# Nanobody binding to a Litorimonas Rieske protein

The target is a Rieske (2Fe-2S) protein from Litorimonas, possibly a single domain of it.

Target sequence: MGQSFIKAVAFDDLVDRKSACMKLNDWPVLLIYSNEKVFALMNMCSHQNSELEGGRIRRGTIMCPLHGARFKLENGENIGGQYPPVKTFNSRIEDGWVEVEIPDEAYVAEIASASGF

Starting nanobody, numbered sequentially along the chain: DVQLQESGGGLVQAGGSLRLSCAASGSINSMDWLGWWRQAPGKEREFVARILNGVDILLADSVKGRFTISIDSAENTLALQMNRLKPEDTAVYYCFALGVFYYWGQGTQVTVSS

Folding the sequences together gives this model.
């Protein structure tokens, strides 16, 4: 299954806003600028599929706003190991833009839910 | 679309061993996170073991020294070798993969009698 880099947001805009959310090929993406790094996560908590957008960023983690589950920005793993990891995406800065590596096949929410919990 | 199917569960006496296998319909090497979860009656599903990026192994504290997780690339399977089994290991064991999507197996029952 192939993947392609997709232009997401101007880097300077992301630096100013600290985060941005969007759909890229229907994938719900959350971009975070923290500690001079760009992180790209699926904007869906693995606990109950709620959005991670607006979650508190602390010590390299994002806390889900709904139930406070914390996930590592670097690899999506849950702190404490109670929940499945959140999907992450590769990102890069190209000609002043943040680009995100997204599967060529569009996201289909009904098939790939982490909601088995 | 990837489908996961567990096998190797069954009834075993305490102190015994079982080897669980998880067959994937797609390439298991394309999965970033591969692992096993388990659910005992009346309890929440809990983490058992995982391999991250094919090389980084983590085991739950309750199974360290007793369980081993591995990938068989030739058979396209994820395996869980379970040794020195205890009654508290009794559970349905689920194979889980994260690649393009989240994929769960249907589970296989492991019952450890005293």
């Amino acid at each position: 299954m192939g993947q392609s880099f997709i232009k997401a947001v101007a880097f300077d805009d992301l630096v100013d806003r600290k985060s941005a959310c969007m759909k890229l090929n229907d994938w719900p993406v959350l971009l975070i600028y923290s500690n001079e790094k760009v992180f790209a996560l699926m904007n869906m908590c693995s606990h109950q599929n709620s959005e991670l957008e607006g979650g508190r960023i602390r010590r390299g983690t994002i806390m889900c706003p709904l139930h406070g589950a914390r996930f590592k920005l670097e690899n999506g793993e849950n702190i404490g190991g109670q929940y499945p990891p959140v999907k992450t995406f590769n990102s890069r800065i190209e000609d002043g833009w943040v680009e995100v590596e997204i599967p060529d096949e569009a996201y289909v929410a009904e098939i790939a839910s982490a909601s088995g919990f | 679309d990837v489908q996961l199917q567990e096998s190797g569960g069954g009834l075993v006496q305490a102190g015994g061993s079982l080897r669980l296998s998880c067959a994937a319909s797609g390439s298991i090497n394309s999965m970033d996170w591969l692992g096993w979860w388990r659910q005992a009656p009346g309890k929440e599903r809990e983490f058992v073991a995982r391999i991250l990026n094919g090389v980084d192994i983590l085991l739950a504290d309750s199974v360290k020294g007793r369980f081993t997780i591995s990938i068989d690339s030739a058979e396209n399977t994820l395996a869980l070798q379970m040794n020195r089994l205890k009654p508290e290991d009794t559970a349905v064991y689920y194979c889980f993969a994260l690649g393009v999507f989240y994929y769960w197996g249907q589970g296989t029952q492991v019952t450890v009698s005293s």

All structures and effects described here come from a structural model and remain unverified predictions.

## Contacts around target P85

Round 1 tests L98F in the binder's CDR3, where the leucine rests against target P85 and K87. The predicted effect on binding is strongly negative. The variant has no reliable binding pose, perhaps because a rigid ring cannot fit where the leucine sits.

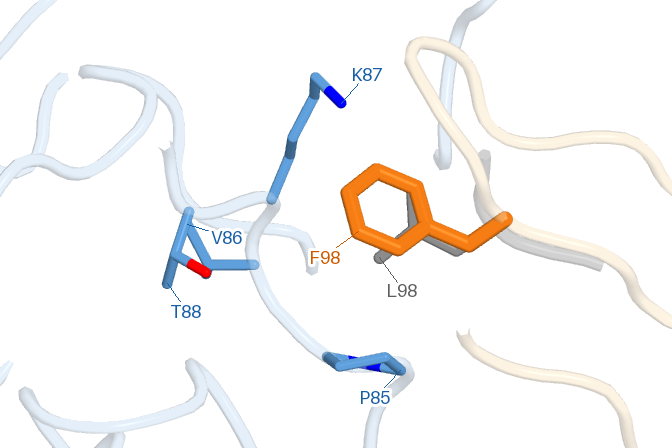
L98F laid onto the earlier pose near target P85, V86 and K87, with the old side chain gray, the new one orange and target residues blue. Throughout, dashed lines are the polar contacts of just the one model drawn; the text follows the consensus of the predictions, so the two can differ.

Round 2 makes W33K in CDR1, where the tryptophan hydrogen-bonds to target E77 and lies against P85. The variant is predicted to bind much worse, and the model cannot place it with confidence. Lysine could in principle pair with E77, but it probably cannot replace a flat ring against the proline.

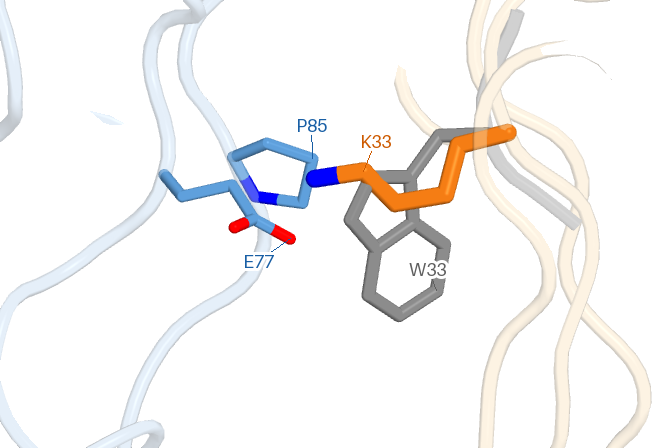
W33K laid onto the earlier pose, with target E77 and P85.

Round 3 combines W33Y+Y102P. Besides W33's contacts, this puts at stake those of CDR3's Y102, which touches target M42, A112, S113 and A114 and hydrogen-bonds to the K87 backbone. Relative to the incumbent, the pair does essentially nothing to predicted binding, so the starting design stays. Y33 keeps target P85 but loses E77, and P102 makes no stable contact. The contacts do not explain why these losses cost so little.

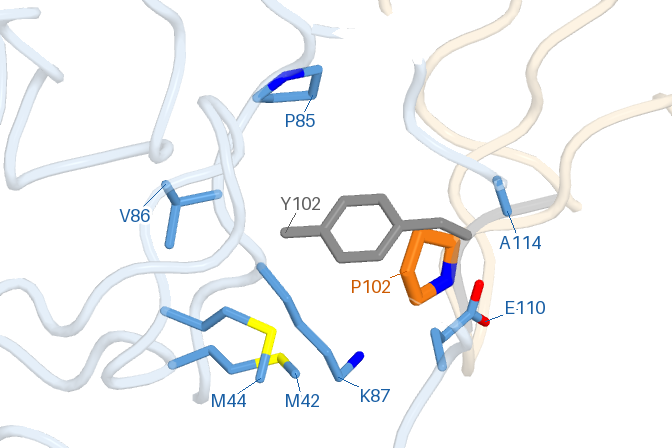
Y102P with target residues including M42, P85, K87 and A114.

## The CDR3 tip

Round 4 tries V100I, at a binder valine that touches target M1 and P103. Basically, it leaves predicted binding where it was, and it is not kept. I100 holds both contacts and adds a backbone hydrogen bond to target K87. That gain may be offset as binder F101 loses target A112 and binder Y102 loses S113.

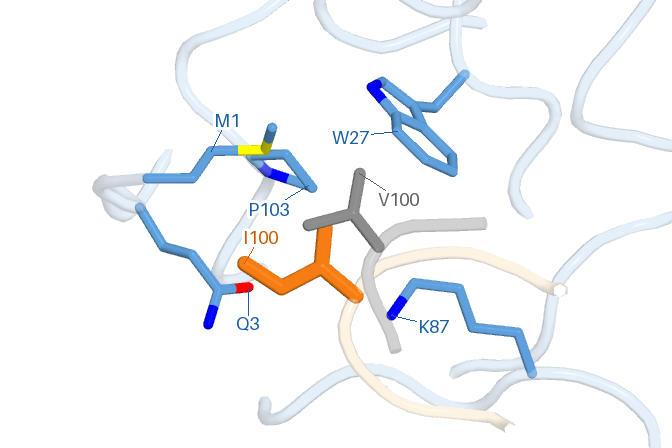
V100I with target M1, W27, K87 and P103.

Round 5 makes F101Y, where the binder's phenylalanine sits against target W27, Y107 and A112. The predicted effect on binding is strongly positive, and this variant becomes the incumbent. Y101 keeps those partners, adds target I111 and hydrogen-bonds to the V108 backbone. The hydroxyl likely anchors a ring that already suits this hydrophobic patch. Elsewhere, binder E44 gains a hydrogen bond to target Q82, and binder Y102 trades target S113 and A114 for S46.

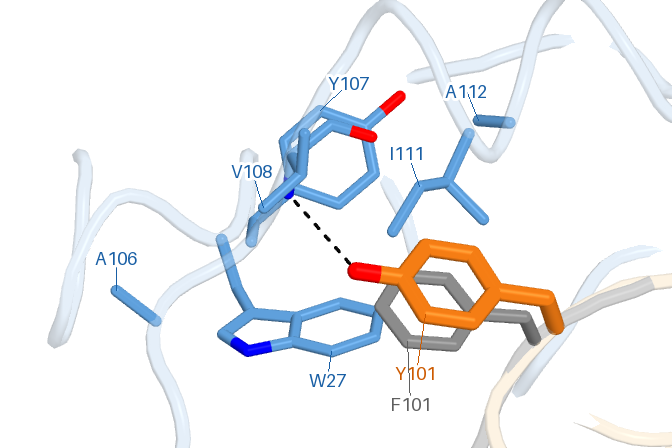
F101Y with target W27, Y107, V108, I111 and A112.

## CDR3 from position 96 to 102

Round 6 tests L98G, removing the binder side chain that meets target P85 and K87. The variant is expected to bind worse than the incumbent. G98 has no lasting contact and the pose shifts: binder W33 loses its hydrogen bond to target E77 and picks up Y83 and P84. Together with L98F, this suggests the site needs filling, but with a side chain of about leucine's size and shape.

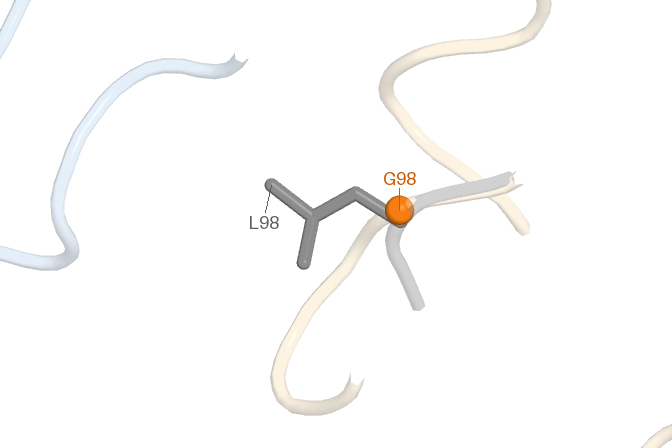
L98G with the old binder laid onto the new pose and no target residue close enough to be drawn.

Round 7 combines F96Q+Y102W. Binder F96 covers target P84 and P85, while Y102 now touches target S46 and S115 and hydrogen-bonds to the P85 and K87 backbones. The pair sharply reduces predicted binding, and no dependable pose emerges. Replacing the ring over the two prolines with a polar amide is a plausible cause, but this round cannot separate the substitutions.

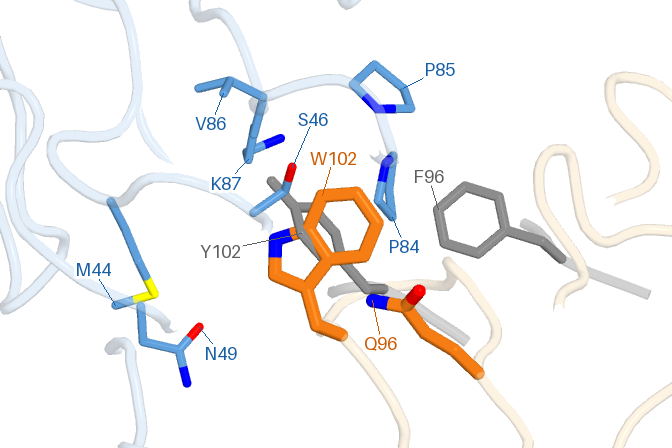
F96Q+Y102W with target residues including S46, P84, P85 and K87.

Round 8 makes Y101N, at the binder tyrosine that contacts target W27, Y107, I111, A112 and the V108 backbone. It pushes predicted binding downward. Of those partners, N101 keeps only W27, presumably because it is too short to span the patch.

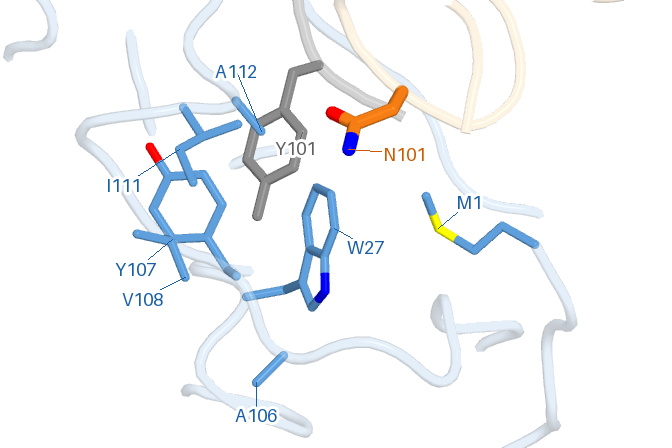
Y101N with target W27, Y107, V108, I111 and A112.

Round 9 tries Y102N, where the binder's tyrosine meets target S46, S115 and the P85 and K87 backbones. The modelled effect on binding is strongly negative. N102 only grazes target S113 and S115, and the bond between binder E44 and target Q82 disappears. Lost reach may contribute, though it is an incomplete explanation, since proline was tolerated here in round 3's different background.

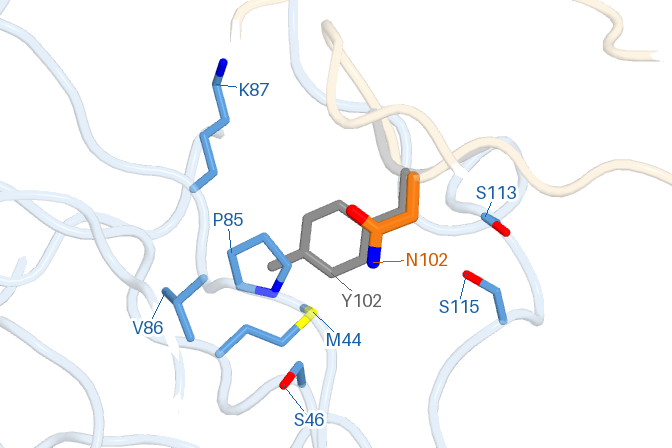
Y102N with target S46, P85, K87, S113 and S115.

Round 10 tests Y101R, again replacing the binder ring on the target's W27, Y107, I111 and A112 patch. The variant is predicted to bind worse, so the F101Y design remains the incumbent. R101 forms a salt bridge with target E105 but gives up the patch and the V108 hydrogen bond. An exposed charge pair is probably a poor exchange for that fit.

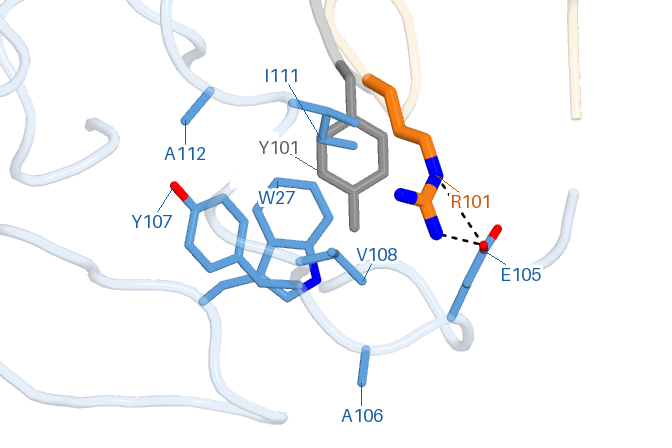
Y101R with target W27, E105, Y107, V108 and I111.

## CDR1, CDR2 and position 102

Round 11 combines R50Y+Y102W. R50, in the binder's CDR2, forms a salt bridge with target E77, and Y102 contacts target S46, S115 and the P85 and K87 backbones. The pair improves predicted binding and is carried forward as the new incumbent.

Y50 lies against target P85. W102 reaches target M42, M44, V86 and S115 and keeps the P85 backbone bond. Binder W33 moves its hydrogen bond from target E77 to the N75 backbone, and binder L52 also meets N75. Broader nonpolar contact may outweigh the lost polar bonds, but neither substitution can be credited alone. Since W102 is tolerated here, F96Q looks the likelier problem in round 7.

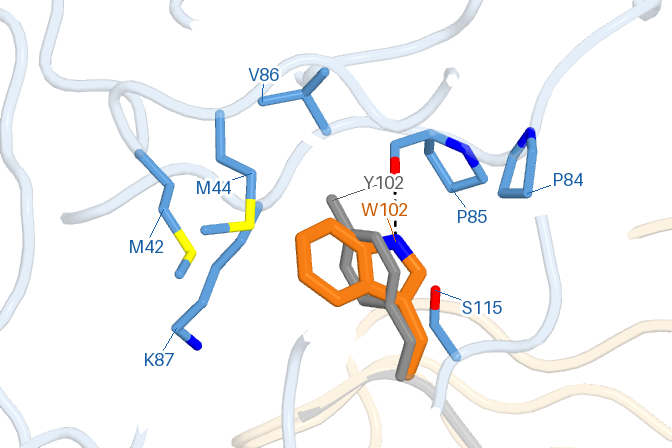
Y102W with target M42, M44, P85, V86 and S115.

Round 12 makes W33Y by itself. The binder's tryptophan now touches target N75, E77 and P85 and hydrogen-bonds to the N75 backbone. The substitution pushes predicted binding far downward. Y33 keeps only P85, while binder Y50 leaves that proline to hydrogen-bond with target E77. W33Y was tolerated alongside Y102P in round 3, so tryptophan may matter more once it engages N75.

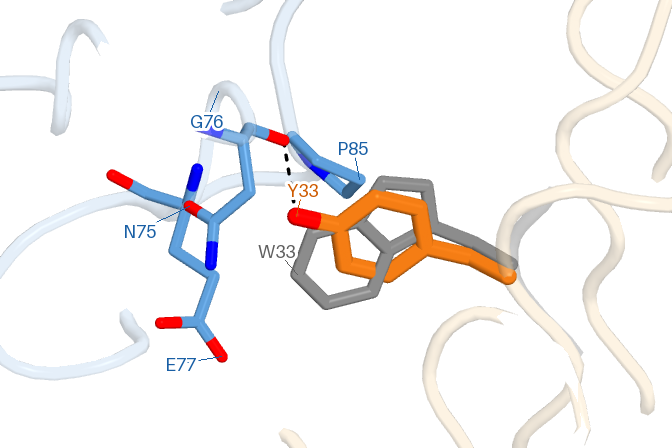
W33Y with target N75, G76, E77 and P85.

Round 13 tries W102P, where the binder's tryptophan contacts target M42, M44, V86, S115 and the P85 backbone. The predicted effect on binding is negative. P102 holds only target S115, through packing and a backbone hydrogen bond, and binder framework residue W37 loses target F117. Proline probably costs more than in round 3 because it now displaces a better-fitting ring.

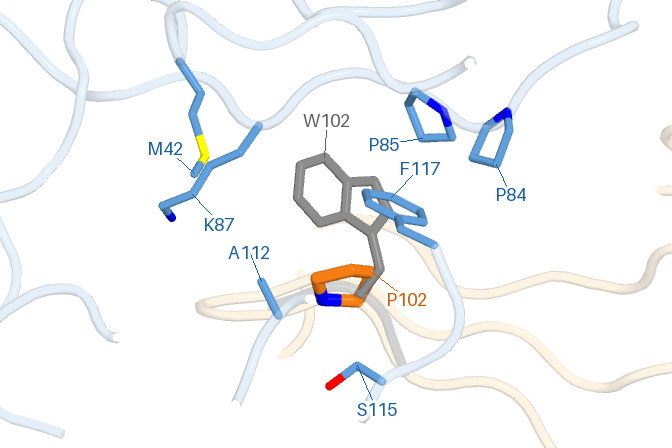
W102P with target M42, P85, S115 and F117.

## CDR3 positions 100 and 102

Round 14 combines V100I+W102F. Binder V100 touches target M1 and W27, and W102 spans target M42, M44, V86, S115 and the P85 backbone. The variant is expected to bind much worse. I100 adds target P103, whereas F102 meets only P84 and P85, with no hydrogen bond. V100I was neutral earlier, so suspicion falls on the phenylalanine, which is smaller than tryptophan and has no side-chain donor, although it is not tested alone.

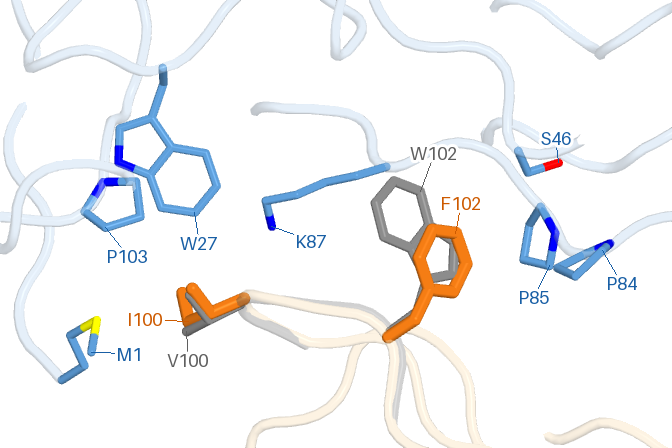
V100I+W102F with target M1, W27, P84, P85 and P103.

Round 15 tests V100F, at the same binder valine beside target M1 and W27. It improves computed binding, and the variant takes over as incumbent. F100 keeps both partners and adds target Q3 and P103. Binder D32 also gains a salt bridge with target K87, and binder L98 gains V86, while W102 loses target M42. The ring likely covers this surface more fully than valine or isoleucine can.

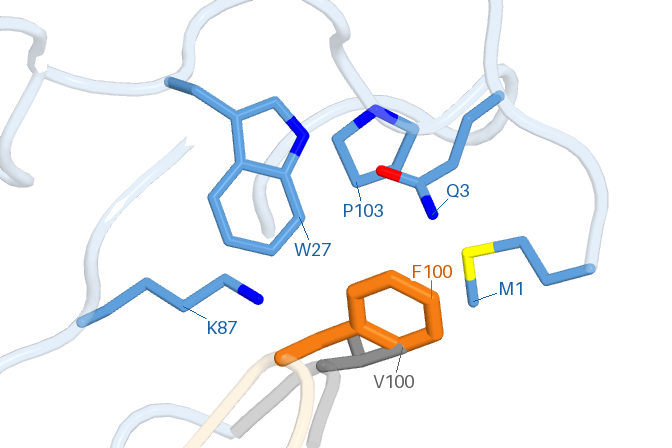
V100F with target M1, Q3, W27 and P103.

Round 16 combines Y50R+W102Q. Binder Y50 rests on target P85, and W102 now contacts target M44, C45, S46, V86, S115 and the P85 backbone. The pair pushes predicted binding downward and is dropped. R50 restores the salt bridge with target E77, and binder W33 switches its hydrogen bond from N75 back to E77. Q102 only brushes the target. The recovered polar bonds apparently do not repay the lost packing, though each substitution's share is unknown.

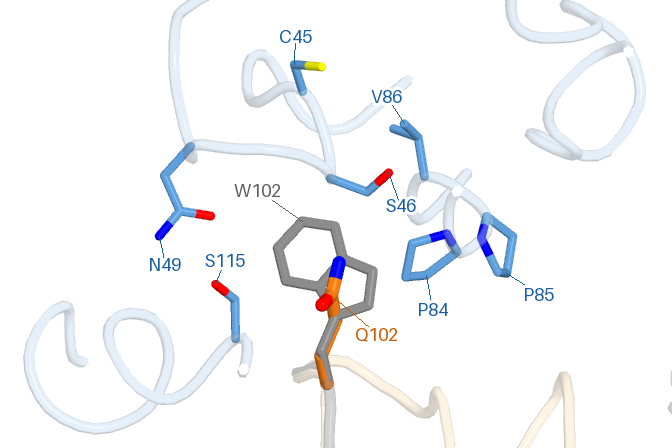
W102Q with target C45, S46, P85, V86 and S115.

## What the target wants

The best design overall is the round 15 variant, R50Y+V100F+F101Y+Y102W. It has a confidently modelled interface and is predicted to bind far better than the starting nanobody.

Final sequence: DVQLQESGGGLVQAGGSLRLSCAASGSINSMDWLGWWRQAPGKEREFVAYILNGVDILLADSVKGRFTISIDSAENTLALQMNRLKPEDTAVYYCFALGFYWYWGQGTQVTVSS

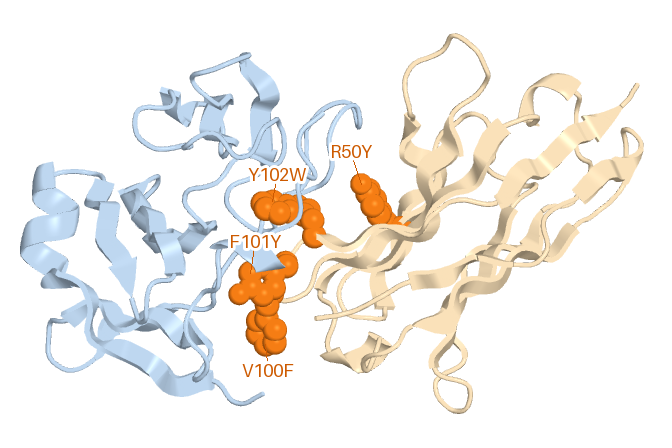
The final complex, with the target pale blue, the binder pale orange and the side chains that differ from the start as orange spheres.

The predictions favor a largely aromatic binder surface around target P84 and P85. Binder F96 covers both prolines, with W33, Y50 and L98 gathered on P85. The framework's W37 and W104, never varied, bridge P84 and F117. Position 33 does best as tryptophan, which also reaches the target's N75 backbone, and position 98 as leucine. Binder D32 and the G99 backbone secure target K87.

Further along CDR3, the model prefers phenylalanine at 100, against target M1, Q3, W27 and P103. At 101 it prefers tyrosine, which fills the patch around target Y107 and bonds to the V108 backbone. At 102 it prefers tryptophan, lying against target M44 and V86 and bonding to the P85 backbone, although that gain is seen only together with Y50.

The predictions argue against glycine or phenylalanine at binder position 98 and, in the final background, smaller residues at 33 or 102. They also disfavor trading interface rings for small polar or charged side chains, even when the trade brings a salt bridge to target E77 or E105.